# Reading a Nanobody Interface on a FeoA-like Domain

The target was the FeoA-like domain-containing protein from Thermoprotei, annotated as a ferrous iron transporter protein. The binder was a nanobody, a single antibody domain that reaches its target mainly through three loops, CDR1, CDR2 and CDR3. Residues are numbered sequentially along each chain as shown, not by an antibody scheme.

Target sequence: MIPLSTAQEGSLVRVVNVMSGKGLMLRLAELGITPGSIVRVVKVFGSGPILLDVKGSRIAIGRGAAMKIFVEVIGGER

Starting binder sequence: QVQLVESGGGLVQAGDSLRLSCAASGLISSINSGGWFRQAPGREREFVASINRRRRTYYGTDSVKGRFAISRDNAKNTMYLQMNSLKPEDTAVYYCAALVRRTVKKAKFYWGQGTQVTVSS

This is the structural model for those sequences.
Amino acid sequence: MIPLSTAQEGSLVRVVNVMSGKGLMLRLAELGITPGSIVRVVKVFGSGPILLDVKGSRIAIGRGAAMKIFVEVIGGER
Amino acid sequence: QVQLVESGGGLVQAGDSLRLSCAASGLISSINSGGWFRQAPGREREFVASINRRRRTYYGTDSVKGRFAISRDNAKNTMYLQMNSLKPEDTAVYYCAALVRRTVKKAKFYWGQGTQVTVSS
């Protein structure tokens, strides 16, 4: 498992843990990003945000938040 | 019931090495993936290293890459973190964490209790 911020572009991941305070955790939950969620890493913009696909919705996550979302790579990794 | 038990922490001098161990106990079939996190006083817990079922490794920052090495022994359901060339900035509580598959099909996420590593100058 790895932080979402280190996941490769194109990878398919499962959220395993979110290491944040309640505020960020609640905002992520509203976006469908909770333990067990399956997420695709659509685009990585260098040091900028990470574009995700969560159940067909495109969601941009900042690097700071992505460092606190821990995932298991389940596909699409080179 | 599954427990992750860390060992190998302690007080060392700058430049020393330590090997941390994290053993999974209980009725388990395998560790799917796992790793190490650390938390220094007044700081957020940060990712150090992880290893997956195929032994692919990941490291949190360039400062630990090359000094730390993660490995696993599947027969013992144990993960190791070899920490070389230790620096005072490596002082932290080190936590292991793992996705452990029990004899059932679904893996679950577990944290260890943590082990203190203190590096004096």
């Amino acid at each position: 498992m790895i932080p979402l911020s280190t996941a490769q572009e194109g990878s398919l991941v499962r959220v395993v843990n979110v290491m944040s305070g309640k505020g960020l955790m609640l905002r992520l939950a509203e976006l469908g990003i909770t333990p067990g969620s399956i997420v695709r890493v659509v685009k990585v913009f260098g040091s900028g945000p990470i574009l995700l696909d969560v159940k067909g919705s495109r969601i941009a996550i900042g690097r700071g938040a992505a460092m606190k979302i821990f995932v298991e790579v389940i596909g699409g990794e080179r | 019931q599954v427990q992750l038990v860390e060992s190998g922490g302690g007080l060392v001098q700058a430049g020393d090495s330590l090997r941390l161990s994290c053993a999974a106990s209980g009725l388990i079939s395998s560790i799917n993936s796992g790793g190490w996190f650390r938390q220094a006083p007044g700081r957020e817990r940060e990712f150090v290293a992880s290893i997956n079922r195929r032994r692919r490794t990941y490291y949190g920052t360039d400062s630990v890459k090359g000094r730390f090495a993660i490995s696993r022994d599947n027969a013992k359901n144990t993960m190791y973190l070899q920490m070389n060339s230790l620096k005072p900035e490596d002082t932290a509580v080190y936590y292991c964490a793992a996705l452990v598959r029990r004899t059932v099909k679904k893996a679950k996420f577990y944290w260890g209790q943590g082990t203190q590593v203190t590096v004096s100058s």

Every structure and every verdict on binding in these notes came out of a computer model; none was measured at the bench.

In the starting model, the nanobody sat over the target's first residues, Met1, Ile2 and Pro3, and the strands beside them. Binder Phe109 (CDR3) packed on target Met1, Val16 and Asn17, and binder Leu99 (CDR3) on Val16. The side chains of binder Ser33 (CDR1) and Ser50 (CDR2) hydrogen-bonded to the backbone of Met1. At the edge, binder Arg56 and Tyr58, both in CDR2, engaged target Glu77. The site was thus a greasy patch with a charged rim. Each round below was compared with the running best, which at first was this design.

## 1. Positions 28, 34 and 109

Three swaps came together: isoleucine 28 to threonine and glycine 34 to methionine, both in CDR1, and phenylalanine 109 to isoleucine in CDR3. Comment attached to this trio: it seems to help binding, by the model's prediction. It became the running best.

Position 28 had no steady target contact before or after, and position 34 lost only a faint touch on Met1. Isoleucine 109 kept the packing on Met1 and Val16 but gave up Asn17. Elsewhere, binder Asn32 gained a hydrogen bond to Glu72 and Leu99 added packing on Met1, while binder Arg101 came near the like-charged Arg14 and Arg45 lost its packing on Met19. A compact aliphatic side chain plausibly suits Met1 and Val16, but the round did not separate the three swaps.

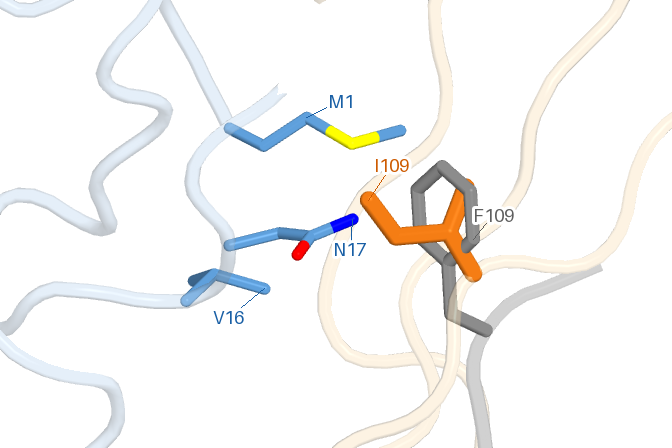
Phenylalanine 109 to isoleucine, with the old side chain in gray, the new one in orange and target residues Met1, Val16 and Asn17 in blue; the old binder is laid onto the new pose. Here and below, any dashes link polar atoms that lie close in one sampled model; a bond that most other predictions lack is treated as absent in the text.

## 2. Positions 99 and 104

Two CDR3 swaps followed: leucine 99 to methionine and valine 104 to alanine. Seemingly, the double variant's predicted affinity for the target, compared with that of the running best, was higher. Both swaps were carried forward.

Leucine 99 had packed on Met1, Val16 and Glu72; methionine kept Met1 and Glu72 but not Val16. Valine 104 had only brushed Arg14, whereas alanine 104 formed a hydrogen bond to it through the binder's own backbone. Binder Lys105 gained packing on Gly36, and Asn32 lost its hydrogen bond to Glu72. The smaller alanine may have let the loop's backbone come closer to Arg14, though the gain belongs to the pair.

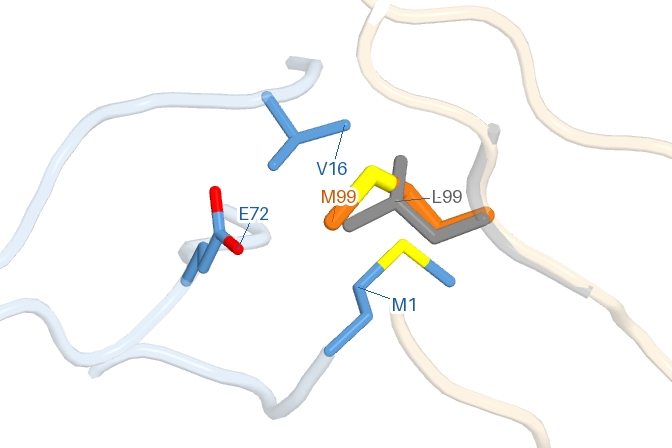
Leucine 99 to methionine, shown with target residues Met1, Val16 and Glu72.

## 3. Positions 56 and 105

Here arginine 56 in CDR2 went to glutamine, and lysine 105 in CDR3 to asparagine. The pair was likely a setback, the model predicted, and the running best stayed as it was.

Arginine 56 had packed on Glu77, formed a salt bridge with it, and hydrogen-bonded to the backbone of Arg78. Glutamine 56 kept only a faint touch on Glu77. Lysine 105 had packed on Gly36; asparagine made light contact with Pro35 and Gly36. The likeliest reason is that glutamine carries no charge to pair with Glu77, but the second swap leaves some doubt.

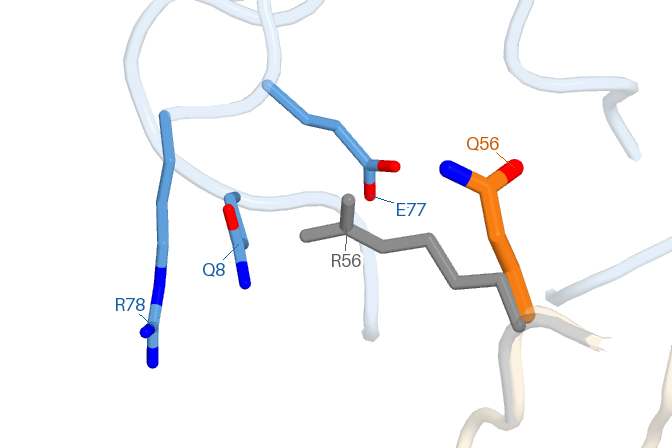
Arginine 56 to glutamine, shown with target residues Gln8, Glu77 and Arg78.

## 4. Positions 56 and 109

Arginine 56 was swapped again, this time to glutamate, along with isoleucine 109 to valine. With both installed, the binder was expected to prove a far inferior one. Neither swap was kept.

The model did not settle on a dependable arrangement for this variant, so its new contacts cannot be read. What was at stake was arginine 56's hold on Glu77 and Arg78, and isoleucine 109's packing on Met1 and Val16. Glutamate would put a negative charge where the partner, Glu77, is already negative, a plausible source of trouble. Valine is a milder change, but its share is unknown.

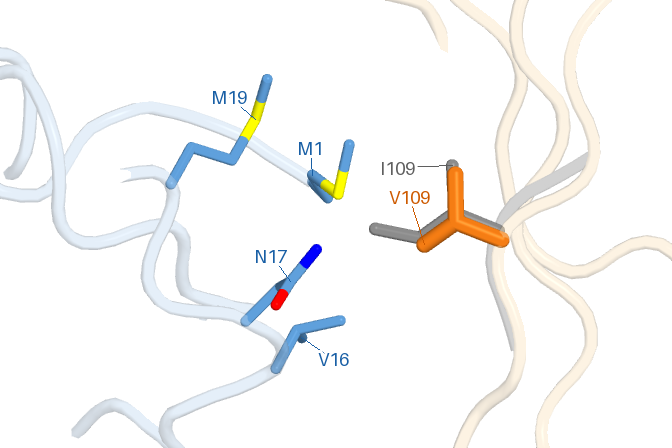
Isoleucine 109 to valine, shown with target residues Met1, Val16, Asn17 and Met19.

## 5. Positions 99, 101 and 103

Three CDR3 swaps were made: methionine 99 to asparagine, arginine 101 to valine and threonine 103 to serine. The predicted effect of the trio on binding, judged against the running best, was a reduction, and it was dropped.

Methionine 99 had packed on Met1 and Glu72. Asparagine packed on Val16 and hydrogen-bonded to Glu72, losing Met1. Arginine 101 had formed a salt bridge with Glu72 despite lying close to Arg14; valine 101 had no steady contact. Position 103 had none either way. Binder Ser33 gained a hydrogen bond to Glu72, while Lys105 lost Gly36. Losing the charge pairing at 101 may have mattered, but the swaps at 99 and 101 cannot be told apart.

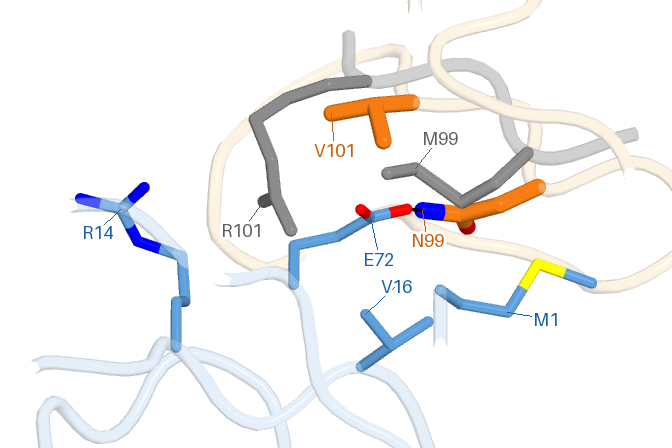
Methionine 99 to asparagine and arginine 101 to valine, shown with target residues Met1, Arg14, Val16 and Glu72.

## 6. Positions 55 and 105

Arginine 55 in CDR2 became glycine and lysine 105 in CDR3 became threonine. After these swaps, the binder likely bound about as before, according to the model. The running best was left unchanged.

Position 55 had no steady target contact with either residue. Lysine 105 had packed on Gly36, and threonine 105 made only light contact with Pro35 and Gly36. The simplest reading is that neither side chain contributed much, although two small opposing effects could also have cancelled.

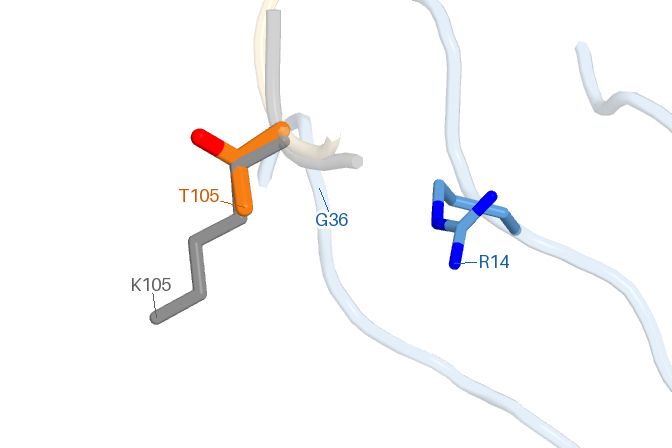
Lysine 105 to threonine, shown with target residues Arg14 and Gly36.

## 7. Positions 32 and 52

Asparagine 32 in CDR1 went to arginine, and asparagine 52 in CDR2 to threonine. Comment attached to this pair: it seems to help binding, again as a prediction. Both swaps entered the running best.

Asparagine 32 had barely reached Glu72; arginine 32 formed a salt bridge with it. Position 52 touched nothing steadily before or after. There was a cost at the rim, where binder Arg56 kept its salt bridge with Glu77 but lost its packing there and its hydrogen bond to the backbone of Arg78. A positive charge facing Glu72 is the likeliest source of the gain, though threonine 52 was not tested alone.

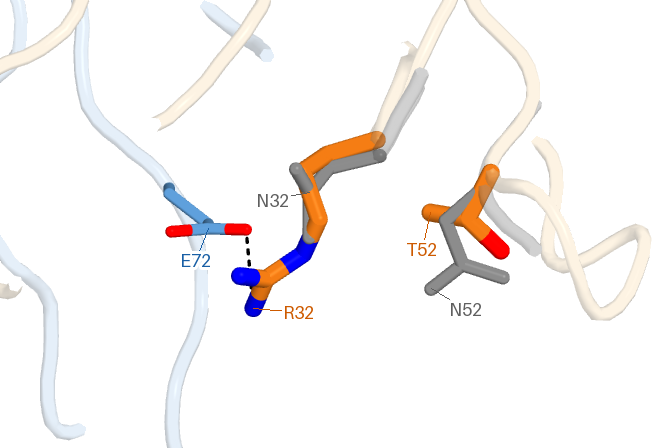
Asparagine 32 to arginine and asparagine 52 to threonine, shown with target residue Glu72.

## 8. Positions 102 and 104

In CDR3, arginine 102 went to phenylalanine and alanine 104 to glutamate. Seemingly, this variant's affinity, compared with that of the running best, was higher in the model's estimate. It became the new running best.

Position 102 had no steady target contact with either residue. Glutamate 104 kept the backbone hydrogen bond to Arg14 that alanine had made, and its side chain added a salt bridge with the same residue. Opposite charges meeting at Arg14 offer a natural explanation, with the contribution of phenylalanine 102 left open.

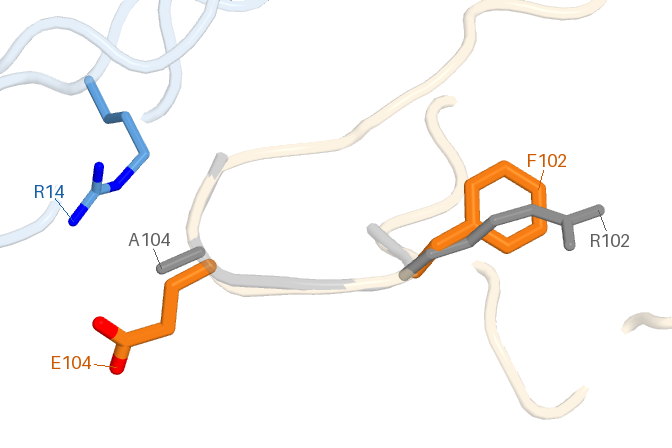
Alanine 104 to glutamate and arginine 102 to phenylalanine, shown with target residue Arg14.

## 9. Positions 33, 50 and 58

Serine 33 in CDR1 went to phenylalanine; in CDR2, serine 50 went to tyrosine and tyrosine 58 to glutamine. The trio was likely a severe setback, by prediction, and none of it was kept.

No trustworthy pose emerged, so only the old contacts can be discussed. The two serines had each hydrogen-bonded to the backbone of Met1, and tyrosine 58 had packed on Ile2, Val73 and Glu77 while hydrogen-bonding to Glu77. Two bulky aromatic side chains in place of small serines may have crowded the area around Met1, but the swap at 58 could equally be to blame.

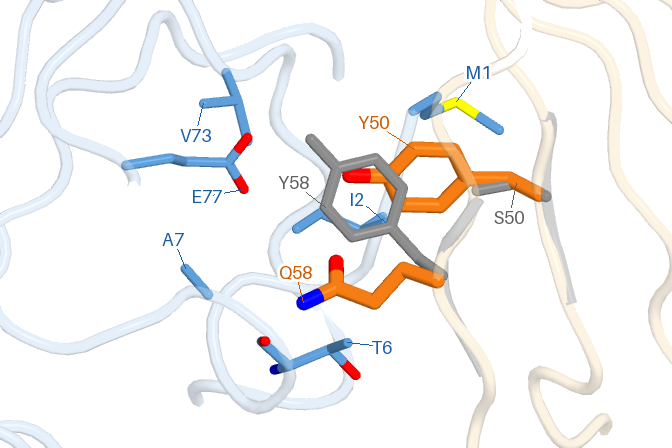
Tyrosine 58 to glutamine and serine 50 to tyrosine, with the variant laid onto the earlier design's pose, shown with target residues Met1, Ile2, Thr6, Ala7, Val73 and Glu77.

## 10. Positions 56 and 99

Arginine 56 went to asparagine and methionine 99 to tyrosine. With these installed, the binder was predicted to prove a much inferior one, and the running best stood.

Arginine 56 had held its salt bridge with Glu77; asparagine 56 had no steady contact. Methionine 99 had packed on Met1, Val16 and Glu72. Tyrosine kept the last two and added a hydrogen bond to Glu72, but lost Met1. Binder Ile109 gained packing on Asn17, while Tyr58 lost its packing on Glu77 and Glu104 its backbone hydrogen bond to Arg14. The uncharged asparagine could not replace the salt bridge, a likely part of the loss.

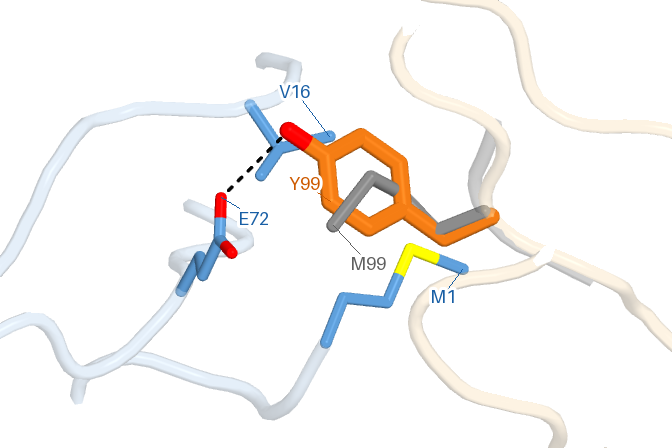
Methionine 99 to tyrosine, shown with target residues Met1, Val16 and Glu72.

## 11. Positions 32, 58 and 109

One swap fell in each loop: arginine 32 to histidine, tyrosine 58 to asparagine and isoleucine 109 to alanine. The predicted effect on binding, judged against the running best, was a large reduction. All three were discarded.

The model gave no reliable placement. The side chains removed had supplied the salt bridge with Glu72 (arginine 32), the contacts with Ile2, Val73 and Glu77 (tyrosine 58), and the packing on Met1 and Val16 (isoleucine 109). All three replacements are smaller, so lost contact surface is a reasonable suspicion, with no way to divide the blame.

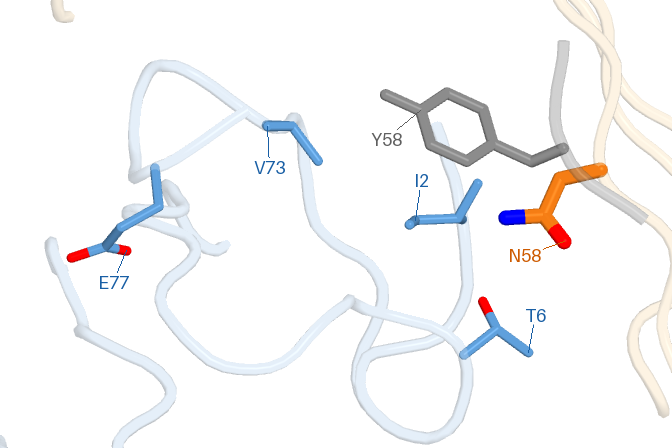
Tyrosine 58 to asparagine, shown with target residues Ile2, Thr6, Val73 and Glu77.

## 12. Positions 58 and 59

Two neighbors in CDR2 changed: tyrosine 58 to aspartate and tyrosine 59 to leucine. After this, the binder likely bound far more loosely, the model indicated, and the running best was retained.

Once more the predicted pose was too uncertain to interpret. Tyrosine 59 had only grazed Thr6, so position 58, with its contacts to Ile2, Val73 and Glu77, had more to lose. Aspartate lacks the aromatic ring and brings a negative charge toward Glu77, which probably counted against it.

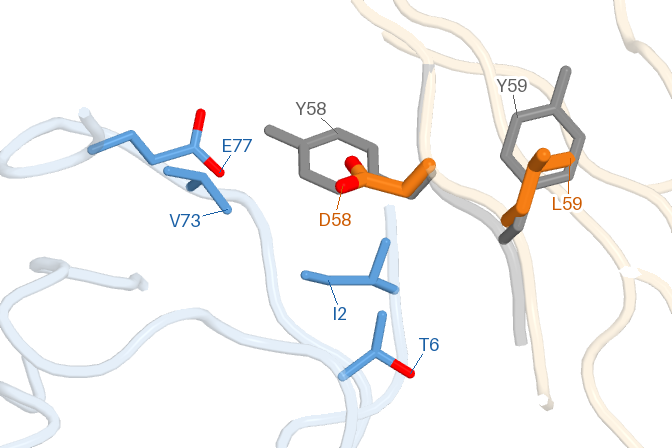
Tyrosine 58 to aspartate and tyrosine 59 to leucine, with the variant laid onto the earlier design's pose, shown with target residues Ile2, Thr6, Val73 and Glu77.

## 13. Positions 33 and 58

Serine 33 went to arginine and tyrosine 58 to phenylalanine. Comment attached to this pair: it seems to hurt binding badly, as far as the model can say. Neither was carried forward.

The variant's pose was again unreliable. Phenylalanine keeps tyrosine's ring but lacks the hydroxyl, so it could not have hydrogen-bonded to Glu77 through its side chain. That may be part of the reason, but the long, charged arginine at 33, replacing a small serine that had bonded to Met1's backbone, is just as open to suspicion.

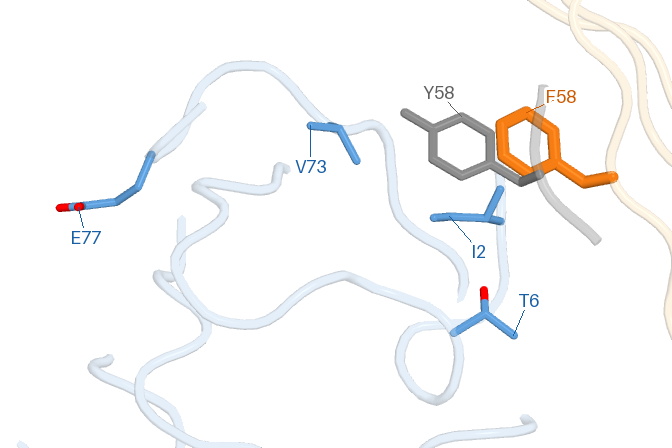
Tyrosine 58 to phenylalanine, shown with target residues Ile2, Thr6, Val73 and Glu77.

## 14. Positions 56 and 109

Arginine 56 went to leucine, and isoleucine 109 to phenylalanine, the residue the starting design had there. Seemingly, the variant's predicted affinity was far lower than that of the running best, which remained in place.

Leucine 56 had no steady contact where arginine had held Glu77. Phenylalanine 109 packed on Met1, Val16, Met19 and Phe70, a broader set than isoleucine's Met1 and Val16, while binder Phe37 lost its packing on Met1. Extra greasy contact at 109 evidently did not rescue the design in the model; the missing charge at 56 is a plausible reason.

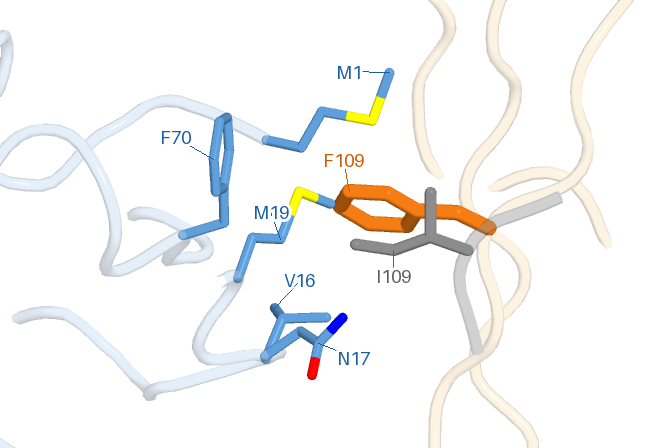
Isoleucine 109 to phenylalanine, shown with target residues Met1, Val16, Asn17, Met19 and Phe70.

## 15. Positions 50, 56 and 109

Serine 50 went to valine, arginine 56 to histidine and isoleucine 109 to phenylalanine. The trio was likely a major setback, on the model's reckoning, and was set aside.

There was no dependable pose to examine. In the running best, serine 50 bonded to the backbone of Met1 and arginine 56 to Glu77 through its salt bridge. Valine's side chain cannot hydrogen-bond, and histidine is a weaker, often uncharged stand-in for arginine, so both polar anchors were probably weakened.

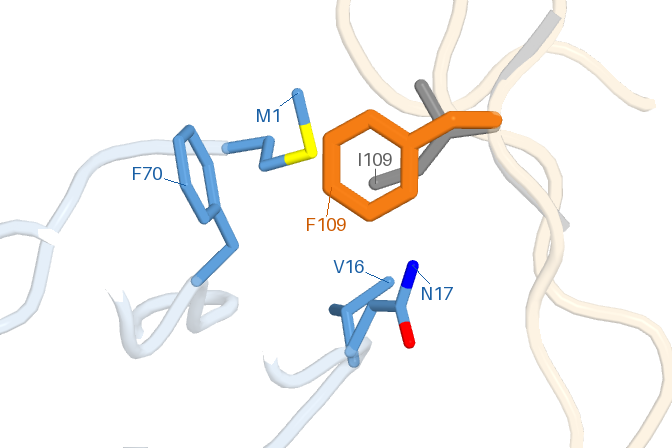
Isoleucine 109 to phenylalanine, with the variant laid onto the earlier design's pose, shown with target residues Met1, Val16, Asn17 and Phe70.

## 16. Positions 50, 58 and 59

Three CDR2 swaps were made: serine 50 to lysine, tyrosine 58 to phenylalanine and tyrosine 59 to histidine. With them installed, the binder was predicted to prove a far inferior one, and the running best was unchanged.

The model could not place this variant with confidence either. Serine 50's bond to the backbone of Met1 and tyrosine 58's bond to Glu77 were both at risk, while tyrosine 59 had only a slight touch on Thr6 to lose. A long, charged lysine is a poor match for a small serine's place, which may have contributed.

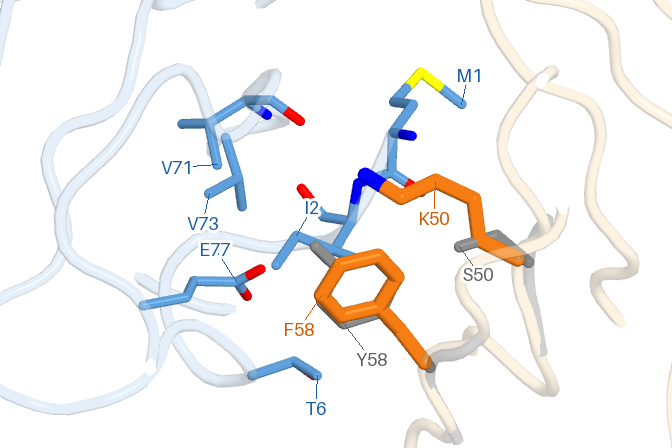
Tyrosine 58 to phenylalanine and serine 50 to lysine, with the variant laid onto the earlier design's pose, shown with target residues Met1, Ile2, Thr6, Val71, Val73 and Glu77.

## The best design and what this target wants

The overall best was the design from round 8, predicted to bind far better than the starting one.

Final binder sequence: QVQLVESGGGLVQAGDSLRLSCAASGLTSSIRSMGWFRQAPGREREFVASITRRRRTYYGTDSVKGRFAISRDNAKNTMYLQMNSLKPEDTAVYYCAAMVRFTEKKAKIYWGQGTQVTVSS

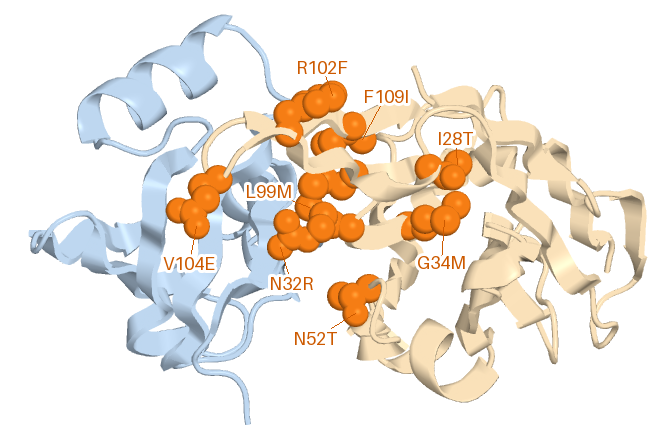
The whole final complex, with the target in pale blue, the binder in pale orange and the side chains that differ from the start as orange spheres.

The predictions favor a binder that covers Met1 with compact greasy side chains and meets the charges around it with opposite ones. At 109, isoleucine was in the best design; phenylalanine, valine and alanine appeared only in weaker ones, always beside other changes. At 99, methionine was favored over leucine, asparagine and tyrosine, with the same caution.

For charge, the model favored arginine at 32 and 101, facing Glu72, and glutamate at 104, facing Arg14. Arginine 56, facing Glu77, looked the most consistent: glutamine, glutamate, asparagine, leucine and histidine all came with predicted losses, though never alone.

Serine at 33 and 50 and tyrosine at 58 are best left in place. Every round that changed any of them was predicted to fare far worse, including those where phenylalanine kept the ring at 58, but none tested one of these positions by itself. Positions 55 and 105 looked more forgiving, since glycine and threonine there left the prediction about level.

What to avoid, then, is negative charge facing Glu77, loss of the positive charges facing Glu72 and Glu77, and bulky or charged replacements for the two serines near Met1. Single swaps at 33, 50, 56 and 58 would be the most informative next test of these lessons.